A phenylalanine sits amid the loops near the N-terminus of the target, a pentapeptide repeat-containing protein from the Terrabacteria group, with leucines, a tyrosine and several charged residues for neighbours. The binder is a nanobody that meets this site mostly through CDR3.

Target sequence, possibly one domain of the protein: MTKKLKDKDLRATDFRGAYLIAADMRNTDLRAVNFIGADLRDTDFSGANLSTSMYLTQMQINSAKGDVKTLLPSHIQRPSHWIN

Starting nanobody: DVQLVESGGGLVQPGGSLRLSCAASGRTISTDAMGWFRQAPGKAREFVVAISWDGRTRDAVSLEGRFTISRDNAKNTVYLQINSLRPEDTAVYYCASDPSPIFSGGNADVLYDYWGQGTLVTVSS

Modelled complex:
Amino acid sequence: MTKKLKDKDLRATDFRGAYLIAADMRNTDLRAVNFIGADLRDTDFSGANLSTSMYLTQMQINSAKGDVKTLLPSHIQRPSHWIN
Amino acid sequence: DVQLVESGGGLVQPGGSLRLSCAASGRTISTDAMGWFRQAPGKAREFVVAISWDGRTRDAVSLEGRFTISRDNAKNTVYLQINSLRPEDTAVYYCASDPSPIFSGGNADVLYDYWGQGTLVTVSS
């Protein structure tokens, strides 16, 4: 089952180890969220604000979806398969 | 329809113990992560404890290990053992199910798809 979390304010939520495969997280506020150990494959972060998300790894983001509006932490490079 | 029905709440003395049950119907919960949450009057709902499909558990650190979750997959039921009860434990206790595959069972209520109606635990002061 996929999680449907579009448009939610999820700031500071503890997603450690969460199963978020293919979750709809479009337009969410994900600042200060803890993603350590979370499975983000195919998670749709289009329009989401991840700019201060904690413990987010490049490999987690590479496995996810996003768009030109997705805000990423400074240590994370936007994947080339996302539409710029 | 999926239903989670909590039972076992009631009035208890400080220092006592109580075991809550959560019986599930409409789906087999053996592969679900299960959680207990509580809501005291006038407060936000808070995480108590969770158990993954494979039996690993996670609890709220502030509750000092007084709350233990267990599951009996043959009965399609989860339990909450509450020890050393205090007046501040007075709350409605909710069982919740996260049907996501393995490695789920987080602290965040938004991760849980199915919820019971709750059972009231009152600890006399």
């Amino acid at each position: 089952m996929t999680k449907k979390l579009k448009d939610k304010d999820l700031r500071a939520t503890d997603f450690r180890g969460a199963y978020l495969i293919a979750a709809d997280m479009r337009n969410t506020d994900l600042r200060a969220v803890n993603f350590i150990g979370a499975d983000l494959r195919d998670t749709d972060f289009s329009g989401a604000n991840l700019s201060t998300s904690m413990y987010l790894t490049q490999m987690q983001i590479n496995s996810a979806k996003g768009d030109v509006k997705t805000l990423l932490p400074s240590h994370i490079q936007r994947p080339s398969h996302w539409i710029n | 329809d999926v239903q989670l029905v909590e039972s076992g709440g009631g009035l208890v003395q400080p220092g006592g113990s109580l075991r809550l049950s959560c019986a599930a119907s409409g789906r087999t919960i053996s592969t679900d992560a299960m959680g207990w949450f509580r809501q005291a009057p006038g407060k936000a709902r808070e995480f108590v404890v969770a158990i993954s499909w494979d039996g690993r558990t996670r609890d709220a650190v502030s509750l000092e290990g007084r709350f233990t979750i267990s599951r009996d997959n043959a009965k399609n039921t989860v339990y909450l053992q509450i020890n050393s009860l205090r007046p501040e434990d007075t709350a409605v206790y909710y069982c919740a199910s996260d049907p996501s595959p393995i490695f789920s069972g987080g602290n965040a209520d938004v991760l849980y798809d199915y919820w019971g109606q709750g059972t009231l635990v009152t600890v006399s002061s």

Numbering runs sequentially along each chain, not by an antibody scheme. Every residue named below 50 is the target's, and the rest are the binder's. All structures and outcomes here are a prediction model's reading of the interface, and none is a laboratory measurement.

At the start, the binder's Ala108, Val110 and Leu111 gather around that phenylalanine, Phe15. Asp98, Ser100 and Asp113 make polar contacts with the target's Lys3, while Pro99 rests on Met1. Each mutant is built on the incumbent, the best design so far, and compared with it.

I102D replaces a CDR3 isoleucine that only grazes the target's Tyr19. The mutant scores level with the incumbent and is set aside. The aspartate holds no lasting contact, so the position probably lies far enough out to accept a charge without using it.

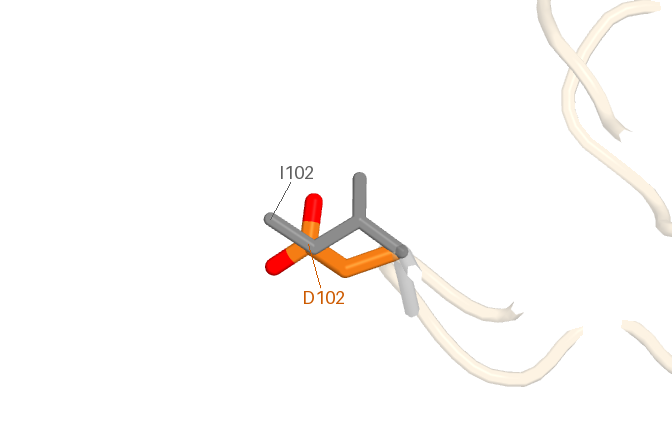
I102D, with the old side chain in gray and the new one in orange; target residues, blue in these close-ups, are too distant to be drawn here. The close-ups each come from a single predicted structure, whose polar contacts are dashed; the text counts only contacts that most of the models share.

L111M alters a leucine that lies against the target's Phe15 and Ala18 and hydrogen-bonds to Lys3 through its backbone. The score is about the same, and leucine stays. Methionine keeps those interactions and also presses against Lys3 and Leu20, while Ser100 loses its packing with Tyr19. A flexible hydrophobic side chain of similar size appears to be a fair substitute.

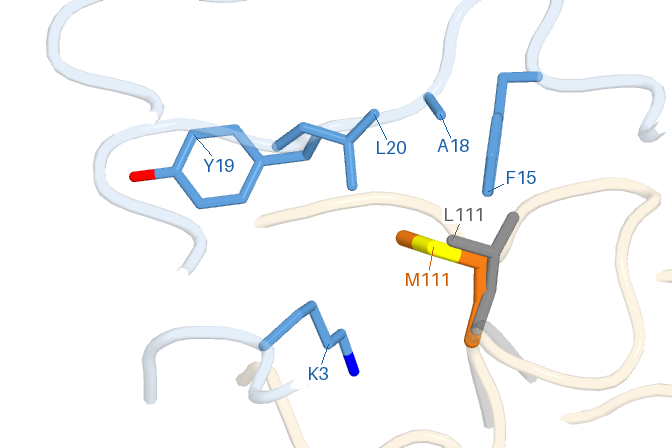
L111M with the target's Lys3, Phe15, Ala18, Tyr19 and Leu20.

Y114W enlarges a tyrosine that brushes the target's Met1. Mutant and incumbent score alike, so the mutation is dropped. Tryptophan finds no consistent partner, which suggests that the extra ring area is out of reach of the target.

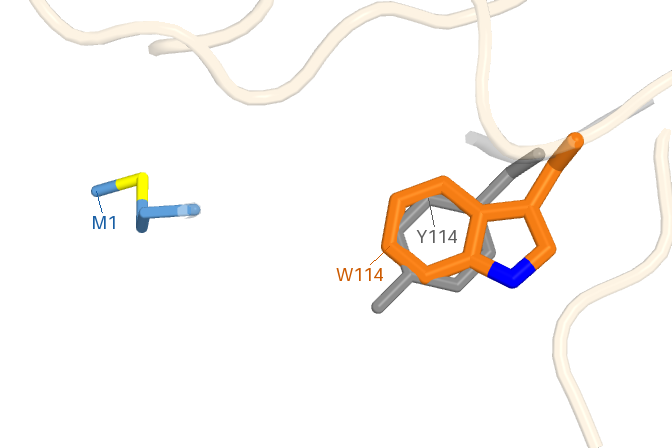
Y114W beside the target's Met1.

L111D puts an acid in place of the leucine touching Phe15 and Ala18. This mutant scores far below the incumbent. The model cannot place it on the target with confidence, so there are no new contacts to read. A likely cause is that a carboxylate would have to shed water against a nonpolar surface, a cost that nearby Lys3 apparently does not repay.

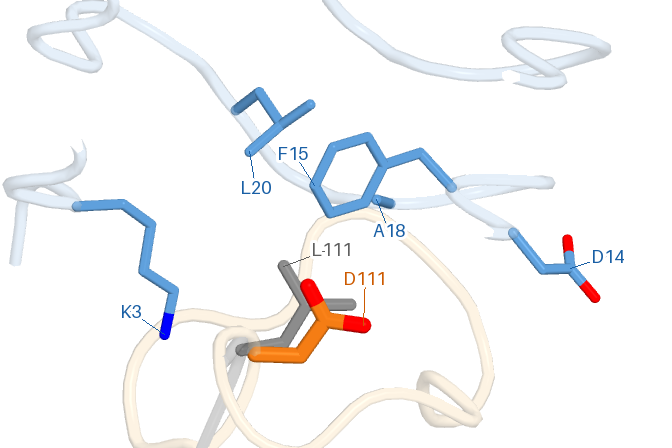
L111D laid onto the incumbent's pose, with the target's Lys3, Asp14, Phe15, Ala18 and Leu20.

N107Y changes an asparagine that rests against the target's Asp14 and hydrogen-bonds to it. The result scores far above the incumbent and takes its place. Tyrosine lies across both Asp14 and Arg16. The hydrogen bond to Asp14 goes, as does one from Arg58 in CDR2 to the backbone of Arg16. Aromatic rings sit well against an arginine's long chain and flat charged tip, and that broader contact plausibly outweighs the lost bonds.

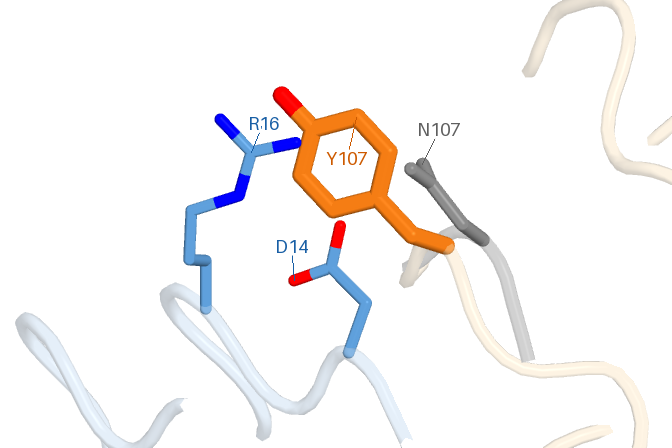
N107Y with the target's Asp14 and Arg16.

F103S, made with Tyr107 in place, removes a ring that leans on the target's Tyr19. It scores above the incumbent and is carried forward. Serine hardly reaches Tyr19, but elsewhere Leu111 now meets Leu20, and Asp113 touches Met1 and shows its original salt bridge with Lys3 again. Since the gains lie away from the mutation, the bulky ring may have been keeping the rest of the loop from settling.

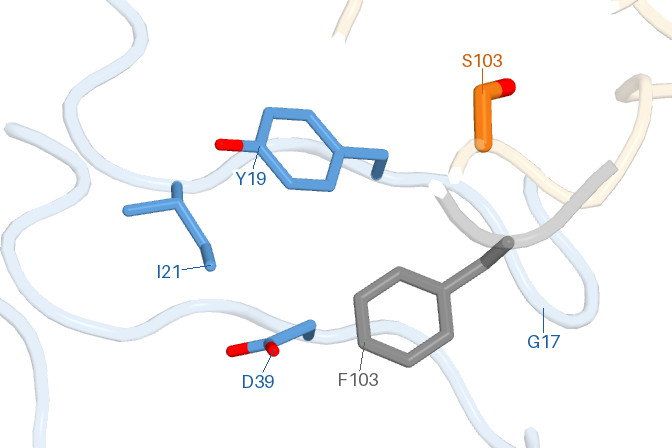
F103S with the target's Gly17, Tyr19, Ile21 and Asp39.

Y107Q exchanges the tyrosine covering Asp14 and Arg16 for glutamine. The score falls far below the incumbent's, and tyrosine is retained. Glutamine only skims the two target residues. With both asparagine and glutamine well behind tyrosine, this charged patch seems to reward a broad ring more than an amide's capacity for hydrogen bonds.

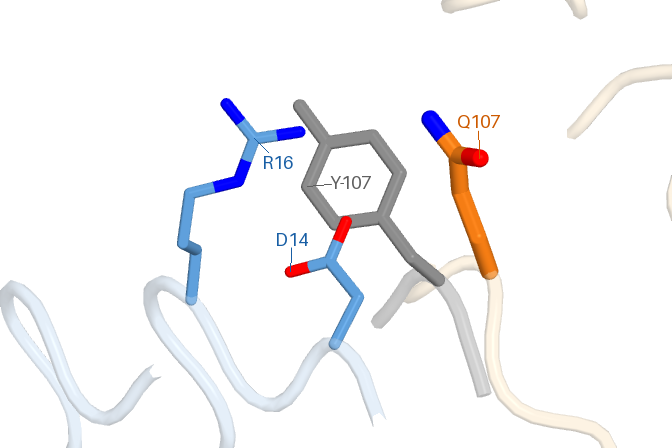
Y107Q with the target's Asp14 and Arg16.

S104Q lengthens a serine that hydrogen-bonds to the backbone of the target's Gly17. There is no real change in score, and serine remains. Glutamine loses the bond and keeps only faint contact with Gly17. The bond is probably worth little, as is common where water can substitute for a partner.

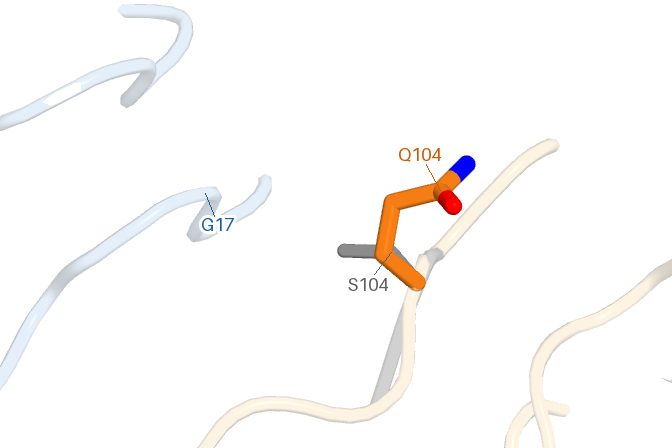
S104Q beside the target's Gly17.

P101L replaces a proline nestled against the target's Tyr19. Scoring below the incumbent, the mutant is discarded. Leucine, although larger, makes only marginal contact with the tyrosine. Proline fits well against aromatic faces and also restrains the backbone, so the loss could reflect poorer packing, a looser loop or both.

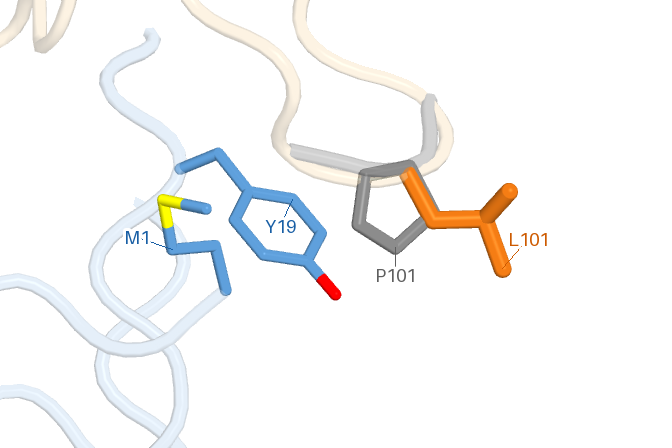
P101L with the target's Met1 and Tyr19.

D113F swaps out an aspartate that touches the target's Met1 and forms a salt bridge with Lys3. The mutant scores above the incumbent and succeeds it, joining Phe113 to Tyr107 and Ser103. Phenylalanine keeps the Met1 contact without the salt bridge, and Leu111 trades its backbone hydrogen bond to Lys3 for packing against that residue. A ring likely suits the methionine's nonpolar side chain better, and Asp98 is still there to pair with the lysine.

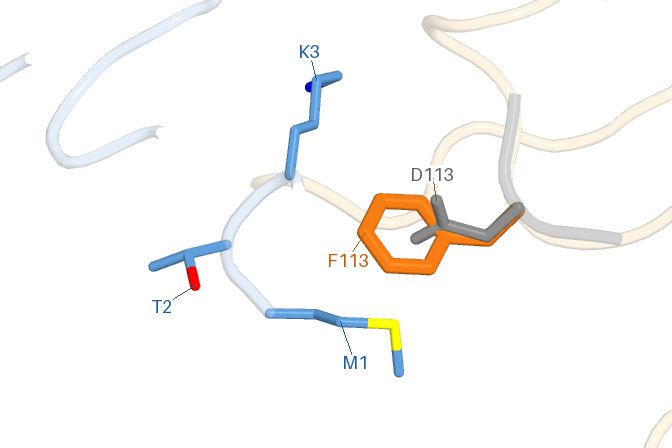
D113F with the target's Met1, Thr2 and Lys3.

L111V shortens the leucine, which now touches the target's Lys3, Phe15, Ala18 and Leu20. This lands far below the incumbent and is not kept. Valine still meets Lys3 and Phe15 but loses Ala18 and Leu20. Being hydrophobic is apparently not enough here: the side chain also needs the reach that leucine and methionine share.

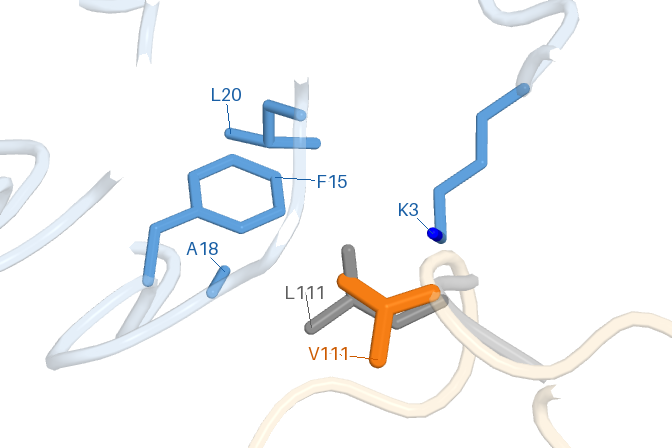
L111V with the target's Lys3, Phe15, Ala18 and Leu20.

W53S strips the rings from a CDR2 tryptophan that has no persistent contact with the target. The two designs score about equally, so tryptophan stays. Serine makes no regular contact either, consistent with a position outside the modelled interface.

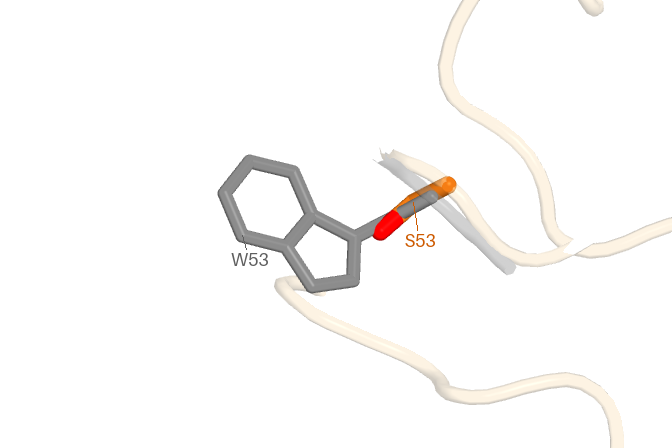
W53S, with no target residue near enough to be drawn.

L111A cuts the leucine that spans Lys3, Phe15, Ala18 and Leu20 back to a methyl group. The incumbent scores far above this mutant and stands. Alanine retains just a trace of contact with Lys3. As with valine, the likely problem is a hydrophobic hollow left unfilled, and here even the contact with Phe15 is gone.

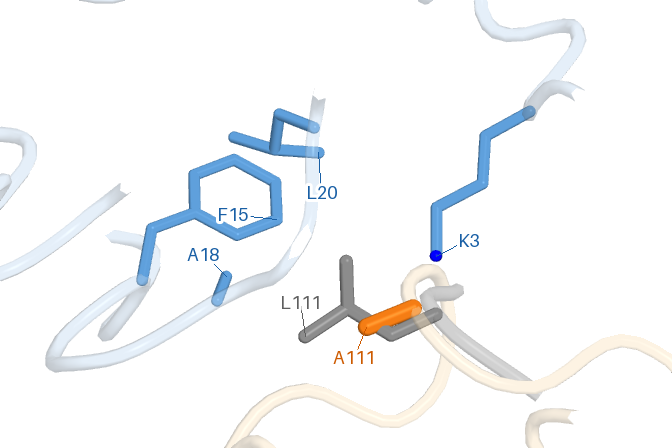
L111A with the target's Lys3, Phe15, Ala18 and Leu20.

I102L rearranges the branching of an isoleucine that, in the present incumbent, lies against the target's Tyr19. The score holds about steady, and the mutation is left out. Leucine does not maintain the contact, which implies that this bit of packing adds little.

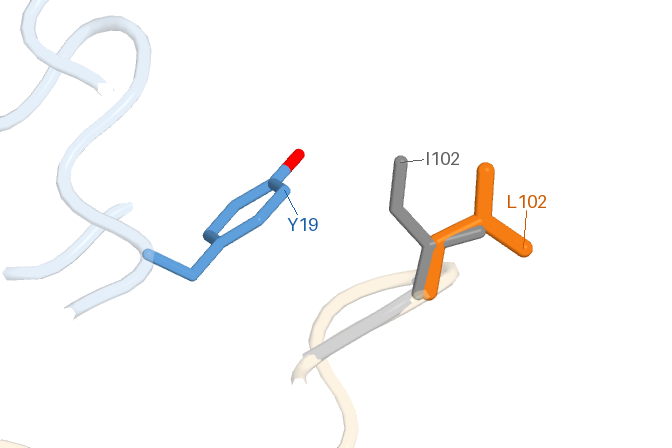
I102L beside the target's Tyr19.

V110P replaces a valine tucked against the target's Leu5, Leu10 and Phe15. It scores below the incumbent, which keeps its valine. Proline touches only Leu10. Its ring curls back onto the backbone, so it probably cannot fill the hydrophobic cluster as valine's branches do, and it may also bend the loop.

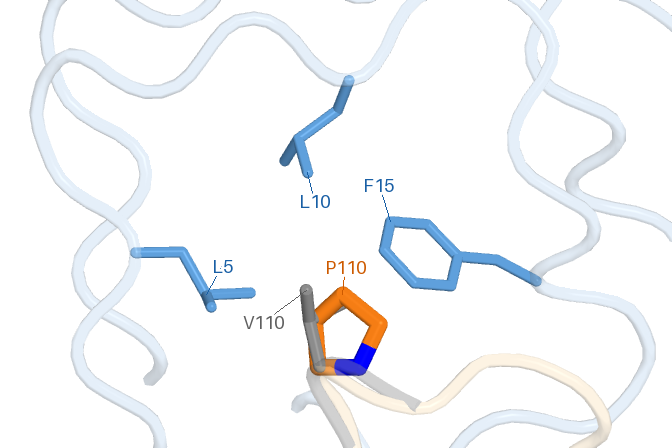
V110P with the target's Leu5, Leu10 and Phe15.

S104M puts a long nonpolar side chain in place of the serine bonded to the backbone of Gly17. Little separates the scores, and the incumbent is unchanged. Methionine merely brushes Gly17. Like glutamine, it gives up the hydrogen bond at no evident cost and finds nothing to use its length on.

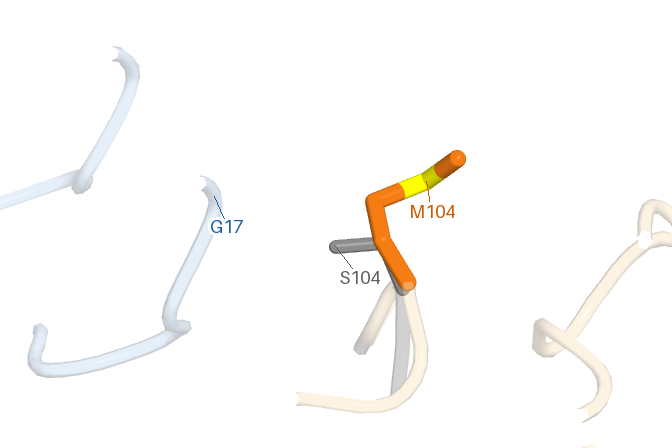
S104M beside the target's Gly17.

I102V trims a carbon from the isoleucine touching Tyr19. The mutant scores on a par with the incumbent and is not adopted. Valine has no stable contact with the target. Aspartate, leucine and valine all leave the outcome much the same, so this position seems peripheral even when it reaches the tyrosine.

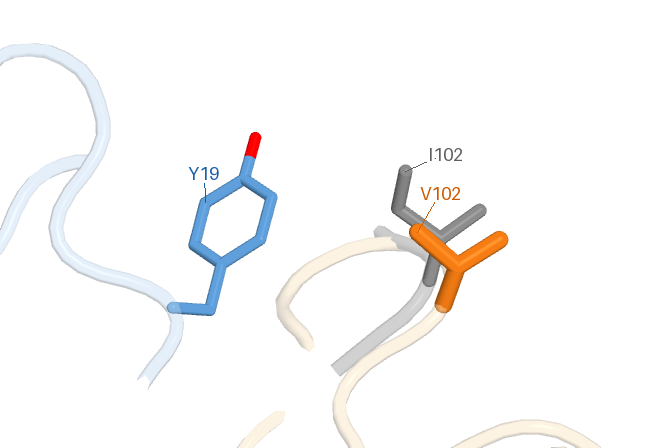
I102V beside the target's Tyr19.

The best design overall carries N107Y, F103S and D113F. It scores far above the starting nanobody and has a confidently predicted interface, although whether it really binds is unknown.

Final nanobody: DVQLVESGGGLVQPGGSLRLSCAASGRTISTDAMGWFRQAPGKAREFVVAISWDGRTRDAVSLEGRFTISRDNAKNTVYLQINSLRPEDTAVYYCASDPSPISSGGYADVLYFYWGQGTLVTVSS

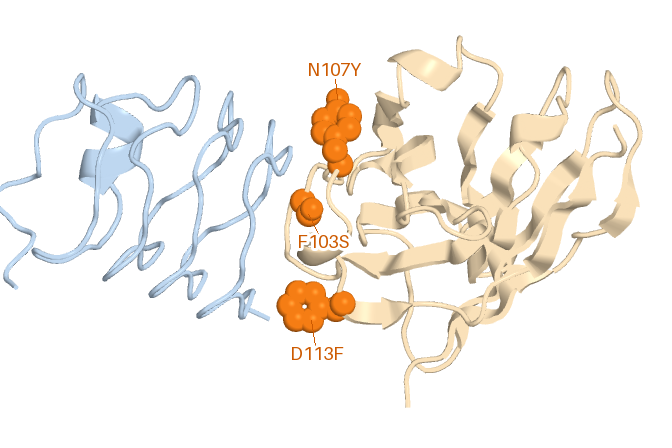
The whole final complex, with the target in pale blue, the binder in pale orange and the side chains that differ from the start as orange spheres.

The predictions favor a CDR3 that covers the hydrophobic surface around the target's Phe15. Binder position 111 needs a long nonpolar side chain, leucine or methionine, that reaches Ala18 and Leu20, and position 110 does better with valine than proline against Leu5, Leu10 and Phe15. Around that core, the favored residues are tyrosine at 107 over Asp14 and Arg16, phenylalanine at 113 against Met1, proline at 101 against Tyr19, and a small serine at 103. Asp98, Pro99, Ser100 and Ala108 also contact the target, but no mutant tests their importance. Positions 53, 102, 104 and 114 are indifferent to the substitutions tried.

The predictions count most heavily against a short or acidic residue at 111 and an amide at 107, and also against proline at 110, leucine at 101 and phenylalanine at 103. They give little reason to protect the hydrogen bonds at 104 and 107 or the salt bridge at 113, since on this target well-fitted packing is predicted to matter more.